The target is the PTS system sorbose subfamily IIB component from the Terrabacteria group.

Target sequence: MDKIGHVRIDDRLIHGQIVASWISVLGCNTIVVADDKAAGDPLQSMLLEMAVPPGIKLKILKVADAAAWLNSPEAERPRTLVVLRDVVSALALVDQGVELDEINVGNVSANPKKTKYSKSVWLDEQDIENFRSLRDKGIYLEVRVVPSEKGTDLFSMVK

Starting nanobody, numbered sequentially rather than by an antibody scheme: QVQLQESGGGLVQAGGSLRLSCAASERTSSILVMGWFRQGPGKEREFAAAIRWDGGSTYYADSVKGRFTISRDNDKNTVYLQMNSLKPDDTAVYYCAAIVPLNDDITDPQLNFDYWGQGTQVTVSS

This is the structural model for those sequences.
Amino acid sequence: MDKIGHVRIDDRLIHGQIVASWISVLGCNTIVVADDKAAGDPLQSMLLEMAVPPGIKLKILKVADAAAWLNSPEAERPRTLVVLRDVVSALALVDQGVELDEINVGNVSANPKKTKYSKSVWLDEQDIENFRSLRDKGIYLEVRVVPSEKGTDLFSMVK
Amino acid sequence: QVQLQESGGGLVQAGGSLRLSCAASERTSSILVMGWFRQGPGKEREFAAAIRWDGGSTYYADSVKGRFTISRDNDKNTVYLQMNSLKPDDTAVYYCAAIVPLNDDITDPQLNFDYWGQGTQVTVSS
Repeated sequence: MDKIGHVRIDDRLIHGQIVASWISVLGCNTIVVADDKAAGDPLQSMLLEMAVPPGIKLKILKVADAAAWLNSPEAERPRTLVVLRDVVSALALVDQGVELDEINVGNVSANPKKTKYSKSVWLDEQDIENFRSLRDKGIYLEVRVVPSEKGTDLFSMVK
Repeated sequence: QVQLQESGGGLVQAGGSLRLSCAASERTSSILVMGWFRQGPGKEREFAAAIRWDGGSTYYADSVKGRFTISRDNDKNTVYLQMNSLKPDDTAVYYCAAIVPLNDDITDPQLNFDYWGQGTQVTVSS
């Protein structure tokens, strides 16, 4: 089974300039937003549609539906960018049977209750436990905002 | 700078209809989206409906889908909300709102409903 082109956690889901750079480098033709809240929110769906570059297919799906599509014959996995809001959604995707070798930790926004680990990644203890669960399943967690940046193992920043 | 003016609010009995209008002062080429939000008594403001100026795609909150229809008149720089089968729960101040980008990059994270009207009261009696 061909690997998914890229799987990214970004709590803002789609930021156009960042997403456009990833699409260009990866040669993706499809974005899947796997997020239960966005799938049920017409306003957020409209804003996501407006943020996607012309010529790119957008699917805004509940996590379970995204998993089903990704595992279907219809999915062109190497040309698909999967975007997840948070590590909880990433765990849910994996629990639904999507096989992943790595996940890009792109953005976890600043929060007074969270600790800064990089310019783009703020985590609390629960986040770290959830990321550890993914790592324990054999998934590499790479902190990287844009394609031109060197990736860093999340667990080199977190002890 | 965009100025938005709502009209058409009022008192109506349950099951009735109203048509809200919102006129924008800016030329249509700089508006990306116009929409309607509402705030009921003691509630937070919530999305009701929106229409994209490019292509005319429409979006509705589940609570109004099938009962409300948003439309536009580009010549008058105006958006409309046709509200049918009104319920007491539709009682709210209805606000017209617009997305007008600060720059040409609509993927900028600052793309928001930044322009709001003063609101028009809709009261639906049982």

All structures and binding outcomes here are computed, not measured.

Does V33Y improve binding over the starting design, our first baseline?

Result: No, predicted binding declines sharply. Val33, in the binder's CDR1 loop, rests against the target's Met46 and Met50. With tyrosine there, the nanobody cannot be placed reliably on the target, which suggests the ring is too bulky for this spot.

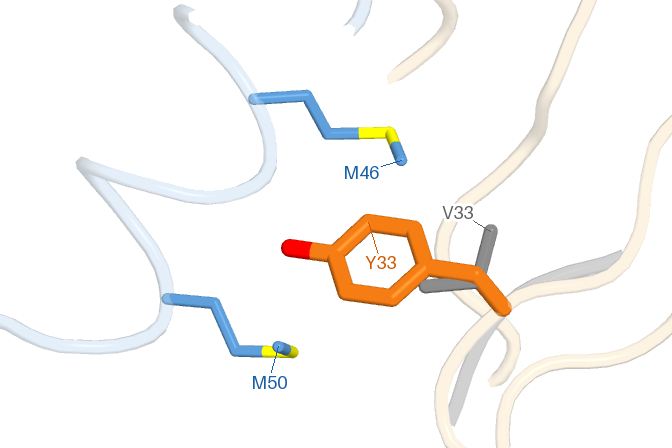
V33Y beside target Met46 and Met50, with the old side chain gray, the new one orange and target residues blue. Here and below, any dashes link polar atoms that lie close in one sampled model; some don't hold up in repeat predictions, and the text doesn't count them.

Is the nanobody a worse binder after L32K?

Result: No, it is predicted to bind better, and L32K joins the baseline. Leu32 in CDR1 lies against target Met50, whereas lysine only grazes it. A charged side chain may suit a partly exposed position, but the contacts do not explain the gain.

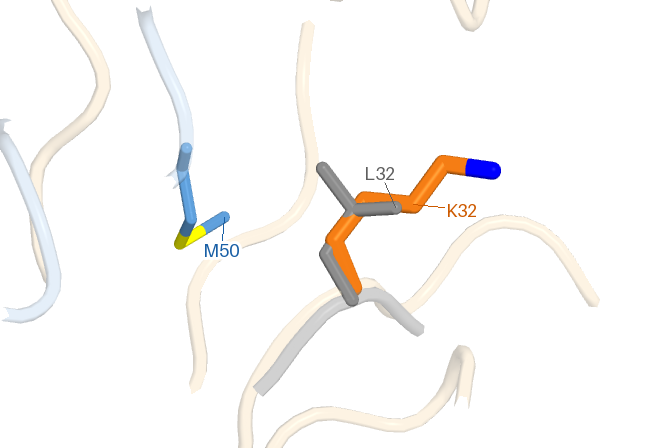
L32K next to target Met50.

Does the F113Y variant still hold onto the target as well as before?

Result: No, it is expected to hold on far less well. Phe113 in CDR3 meets target Leu43, and the variant yields no dependable bound arrangement. Tyrosine's extra hydroxyl may be unwelcome in such nonpolar surroundings.

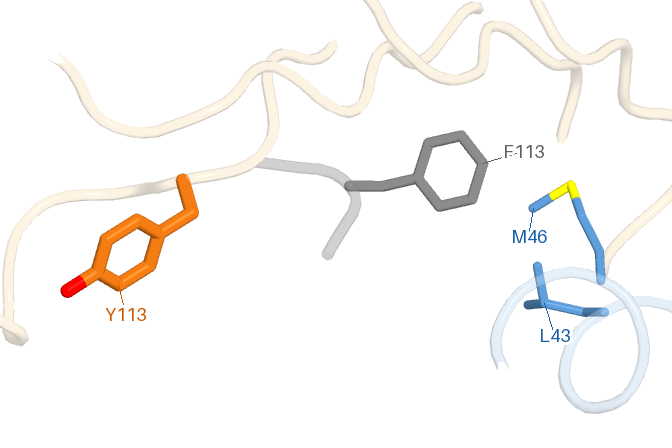
F113Y laid onto the earlier design's pose, with target Leu43 and Met46.

Does D105T+D114A bring about stronger binding than the baseline's?

Result: Yes, stronger binding is predicted, and both substitutions are kept. Neither CDR3 position touches the target consistently in the baseline or the variant, though binder Pro109 gains a contact with target Gln44. Removing two negative charges might help the loop settle, but neither substitution can be credited alone.

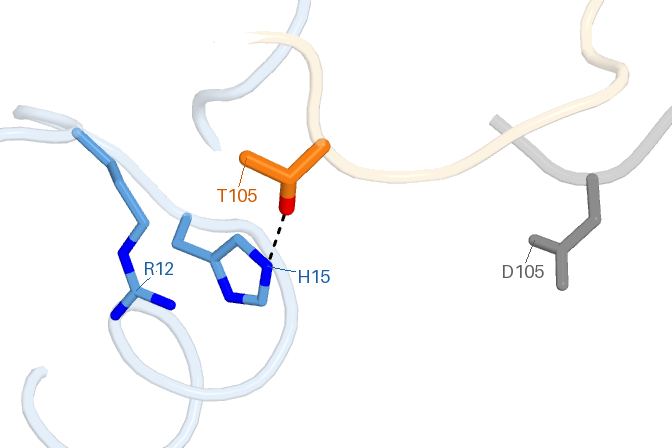
D105T near target Arg12 and His15, with the old binder laid onto the new pose.

Could P101K weaken the interaction with the target?

Result: Unlikely; it is predicted to strengthen it, so P101K enters the baseline. Neither proline nor lysine makes a lasting target contact at this CDR3 position, leaving the gain unexplained. One possibility is that replacing rigid proline relaxes the loop.

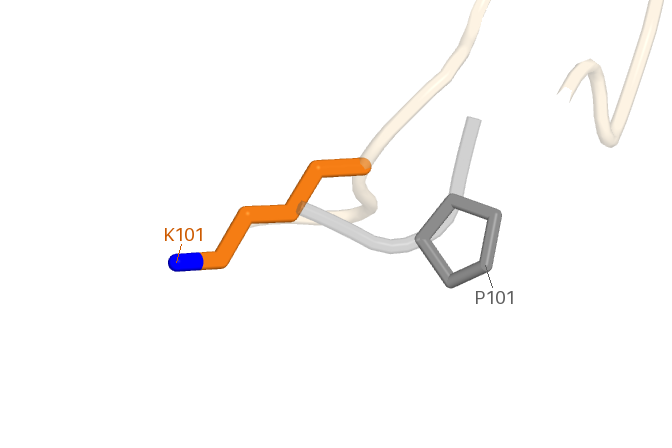
P101K, with no target residue close enough to draw.

Compared with this baseline, does I99T improve binding?

Result: No, computed binding declines. Ile99 in CDR3 brushes target Met46 and Leu47, and the smaller, more polar threonine loses that touch. Binder Pro109 gains target Leu47, but binder Ile106 and Thr107 let go of target Ile14 and Leu13, respectively. Isoleucine may therefore help support the loop.

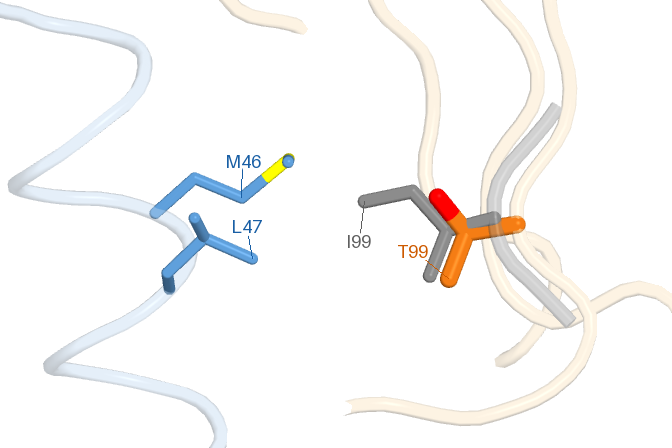
I99T with target Met46 and Leu47.

Does Y59M+Q110Y make a worse binder than the baseline?

Result: Yes, it is predicted to bind far worse. Tyr59 in CDR2 leans on target Met46 and hydrogen-bonds to Glu49. Methionine reaches target Pro42 and Met46 but loses that bond. In CDR3, Tyr110 hydrogen-bonds to target Asp41 and touches Leu43, where glutamine had no stable partner.

Other CDR3 contacts appear too, but the binder's framework residues Phe37 and Phe47 lose target Leu43 and Pro42, respectively, and its Ile106 loses target Ile14. The new contacts apparently fail to compensate, and the blame cannot be assigned to either substitution.

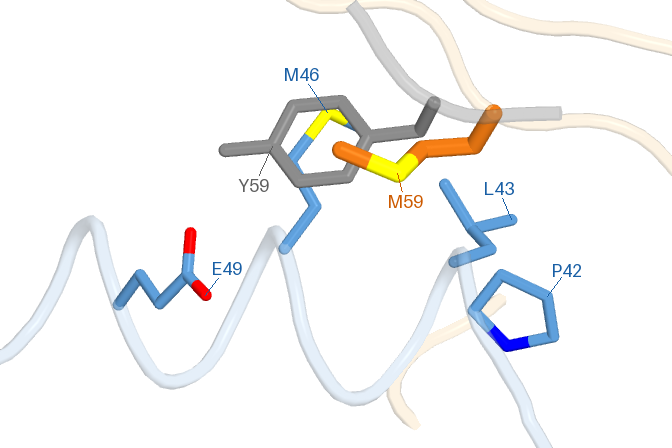
Y59M among target Pro42, Leu43, Met46 and Glu49.

Does the I99Y design grip the target as well as the baseline does?

Result: No, its modelled grip is much weaker. Tyrosine presses against target Leu47 and Met50, more direct contact than isoleucine makes. Further contacts form elsewhere, yet binder Thr107 parts from target Leu13 and Arg85. With threonine also falling short, position 99 seems to favor a medium-sized nonpolar side chain.

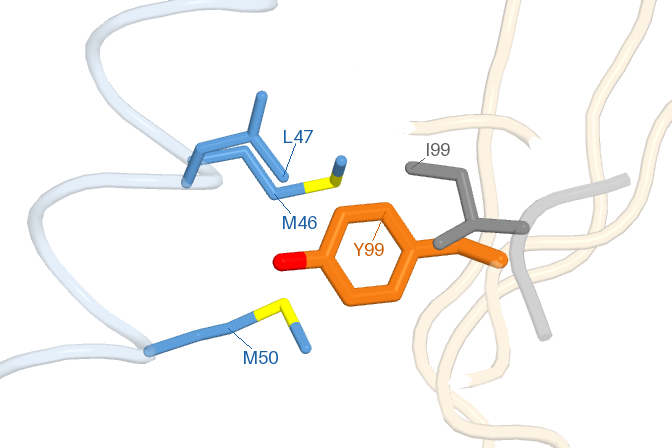
I99Y with target Met46, Leu47 and Met50.

Does K32L+V33A produce stronger binding?

Result: No; predicted binding roughly matches the baseline, which stays as it is. The restored Leu32 lies against target Met50, and Ala33 still reaches both Met46 and Met50, while contacts elsewhere are both gained and lost. Alanine appears to fit where tyrosine does not, although the paired substitutions could mask each other's effects.

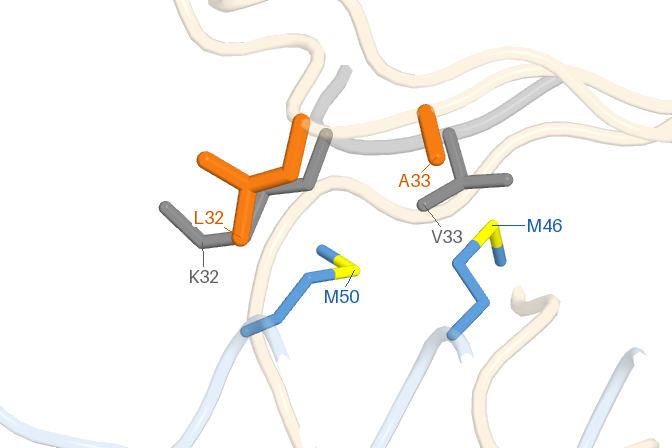
K32L+V33A beside target Met46 and Met50.

Could F113Y weaken the interaction when made on the present baseline?

Result: Yes, it is again predicted to weaken it. This time Tyr113 keeps the contact with target Leu43. Despite some gains elsewhere, binder Ile106 loses target Ile14, and binder Thr107 loses target Leu13 and Arg85. The hydroxyl may be accommodated only by shifting CDR3.

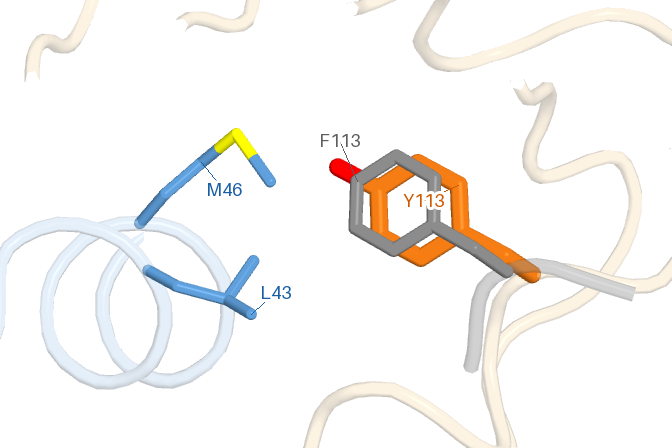
F113Y with target Leu43 and Met46.

Does the Y59F version improve on the baseline?

Result: No, predicted binding drops. Phenylalanine touches target Met46 and Glu49 but lacks the hydroxyl that donates a hydrogen bond to the glutamate. Since the ring is otherwise the same, that bond probably matters.

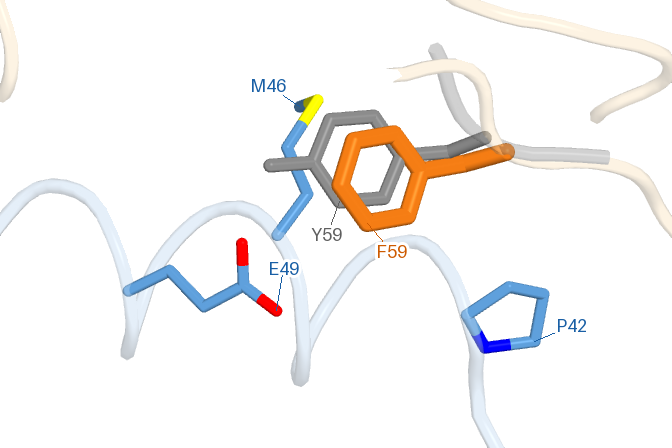
Y59F near target Pro42, Met46 and Glu49.

Is the binder worse after Y59D?

Result: Yes, its computed binding is far worse. Aspartate touches only target Pro42, giving up both Met46 and the bond to Glu49. Among other shifts, binder Val33 also loses target Met46. A short acidic side chain cannot replace the ring, and it may repel the glutamate.

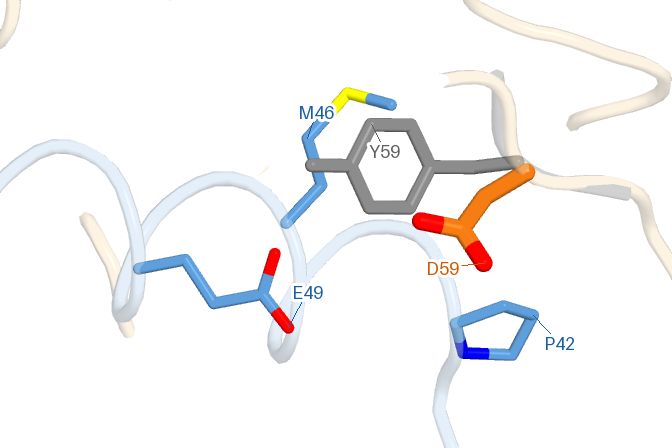
Y59D near target Pro42, Met46 and Glu49.

Does the L102V variant hold on as well as before?

Result: Yes, about as well in the prediction, and the baseline keeps leucine. Leu102 in CDR3 rests on target Met50, while valine touches both Leu47 and Met50. Either nonpolar side chain seems to suit this greasy patch.

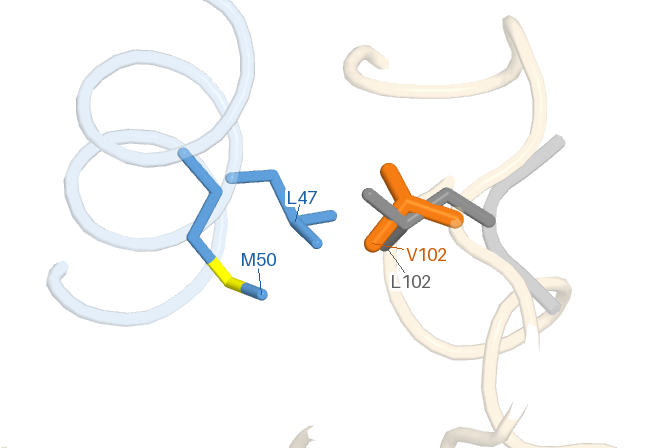
L102V with target Leu47 and Met50.

Does D104E lead to stronger binding?

Result: No; modelled binding is on a par with the baseline, so aspartate stays. Asp104 in CDR3 sits against target His15, and the longer glutamate forms a hydrogen bond with it. Competition from water, or the cost of ordering a more flexible side chain, may cancel the benefit.

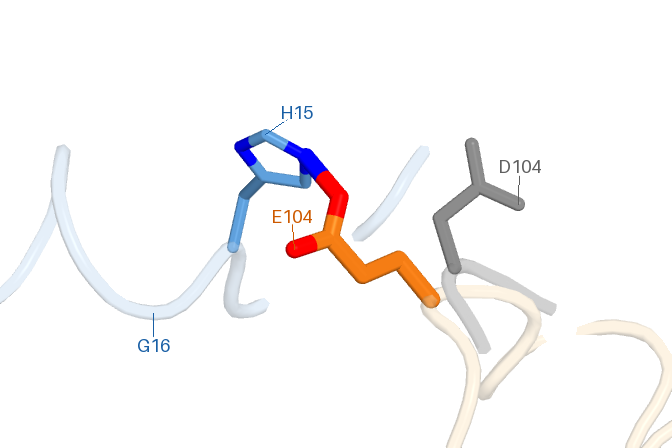
D104E beside target His15 and Gly16.

Could I106S loosen the interaction?

Result: Yes, weaker binding is predicted. Ile106 in CDR3 nestles among target Ile14, Leu47 and Leu48, whereas serine merely skims Gln44. The binder's neighboring Thr107 also loses target Leu13 and Arg85. Small, polar serine probably leaves this hydrophobic site unfilled and the loop less firmly anchored.

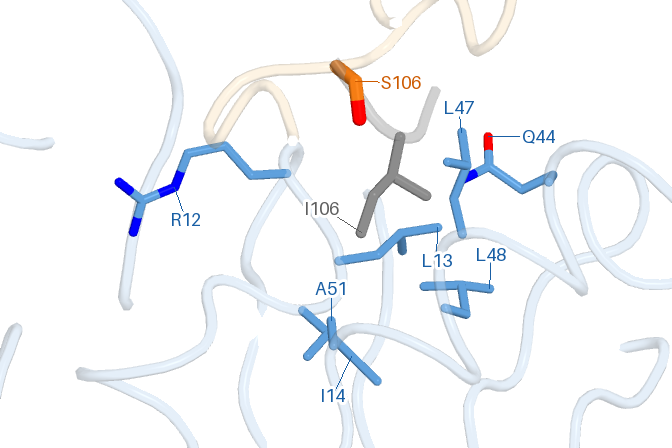
I106S with nearby target residues, including Ile14, Gln44, Leu47 and Leu48.

The best design overall is L32K+P101K+D105T+D114A, which is predicted to bind far better than the starting nanobody.

Final sequence: QVQLQESGGGLVQAGGSLRLSCAASERTSSIKVMGWFRQGPGKEREFAAAIRWDGGSTYYADSVKGRFTISRDNDKNTVYLQMNSLKPDDTAVYYCAAIVKLNDTITDPQLNFAYWGQGTQVTVSS

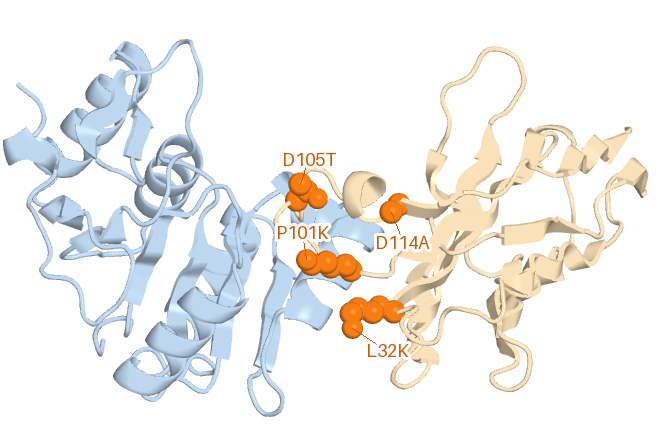
The final complex, with the target pale blue, the binder pale orange and side chains that differ from the start as orange spheres.

The predictions favor a binder that covers the target's hydrophobic helical face, around Leu43, Met46, Leu47 and Met50, with well-fitted nonpolar side chains. On the binder, that means a small residue such as valine at 33, isoleucine at 99 and 106, leucine or valine at 102, and phenylalanine at 113. Position 59 favors tyrosine, with its ring on target Met46 and its hydroxyl bonded to Glu49. The binder's Phe37, Phe47, Arg52, Pro109 and Asn112 complete the cover, while its Thr107 and either acidic residue at 104 reach neighboring target loops.

The predictions argue against a bulky ring at 33 or 99, small polar residues at 99 or 106, a hydroxyl at 113, and replacing Tyr59. The predicted gains come from positions with little or no direct contact, through substitutions that also make the binder's net charge more positive, though charge is not established as the cause. The favored approach is to preserve the central contacts and tune the loop residues around them.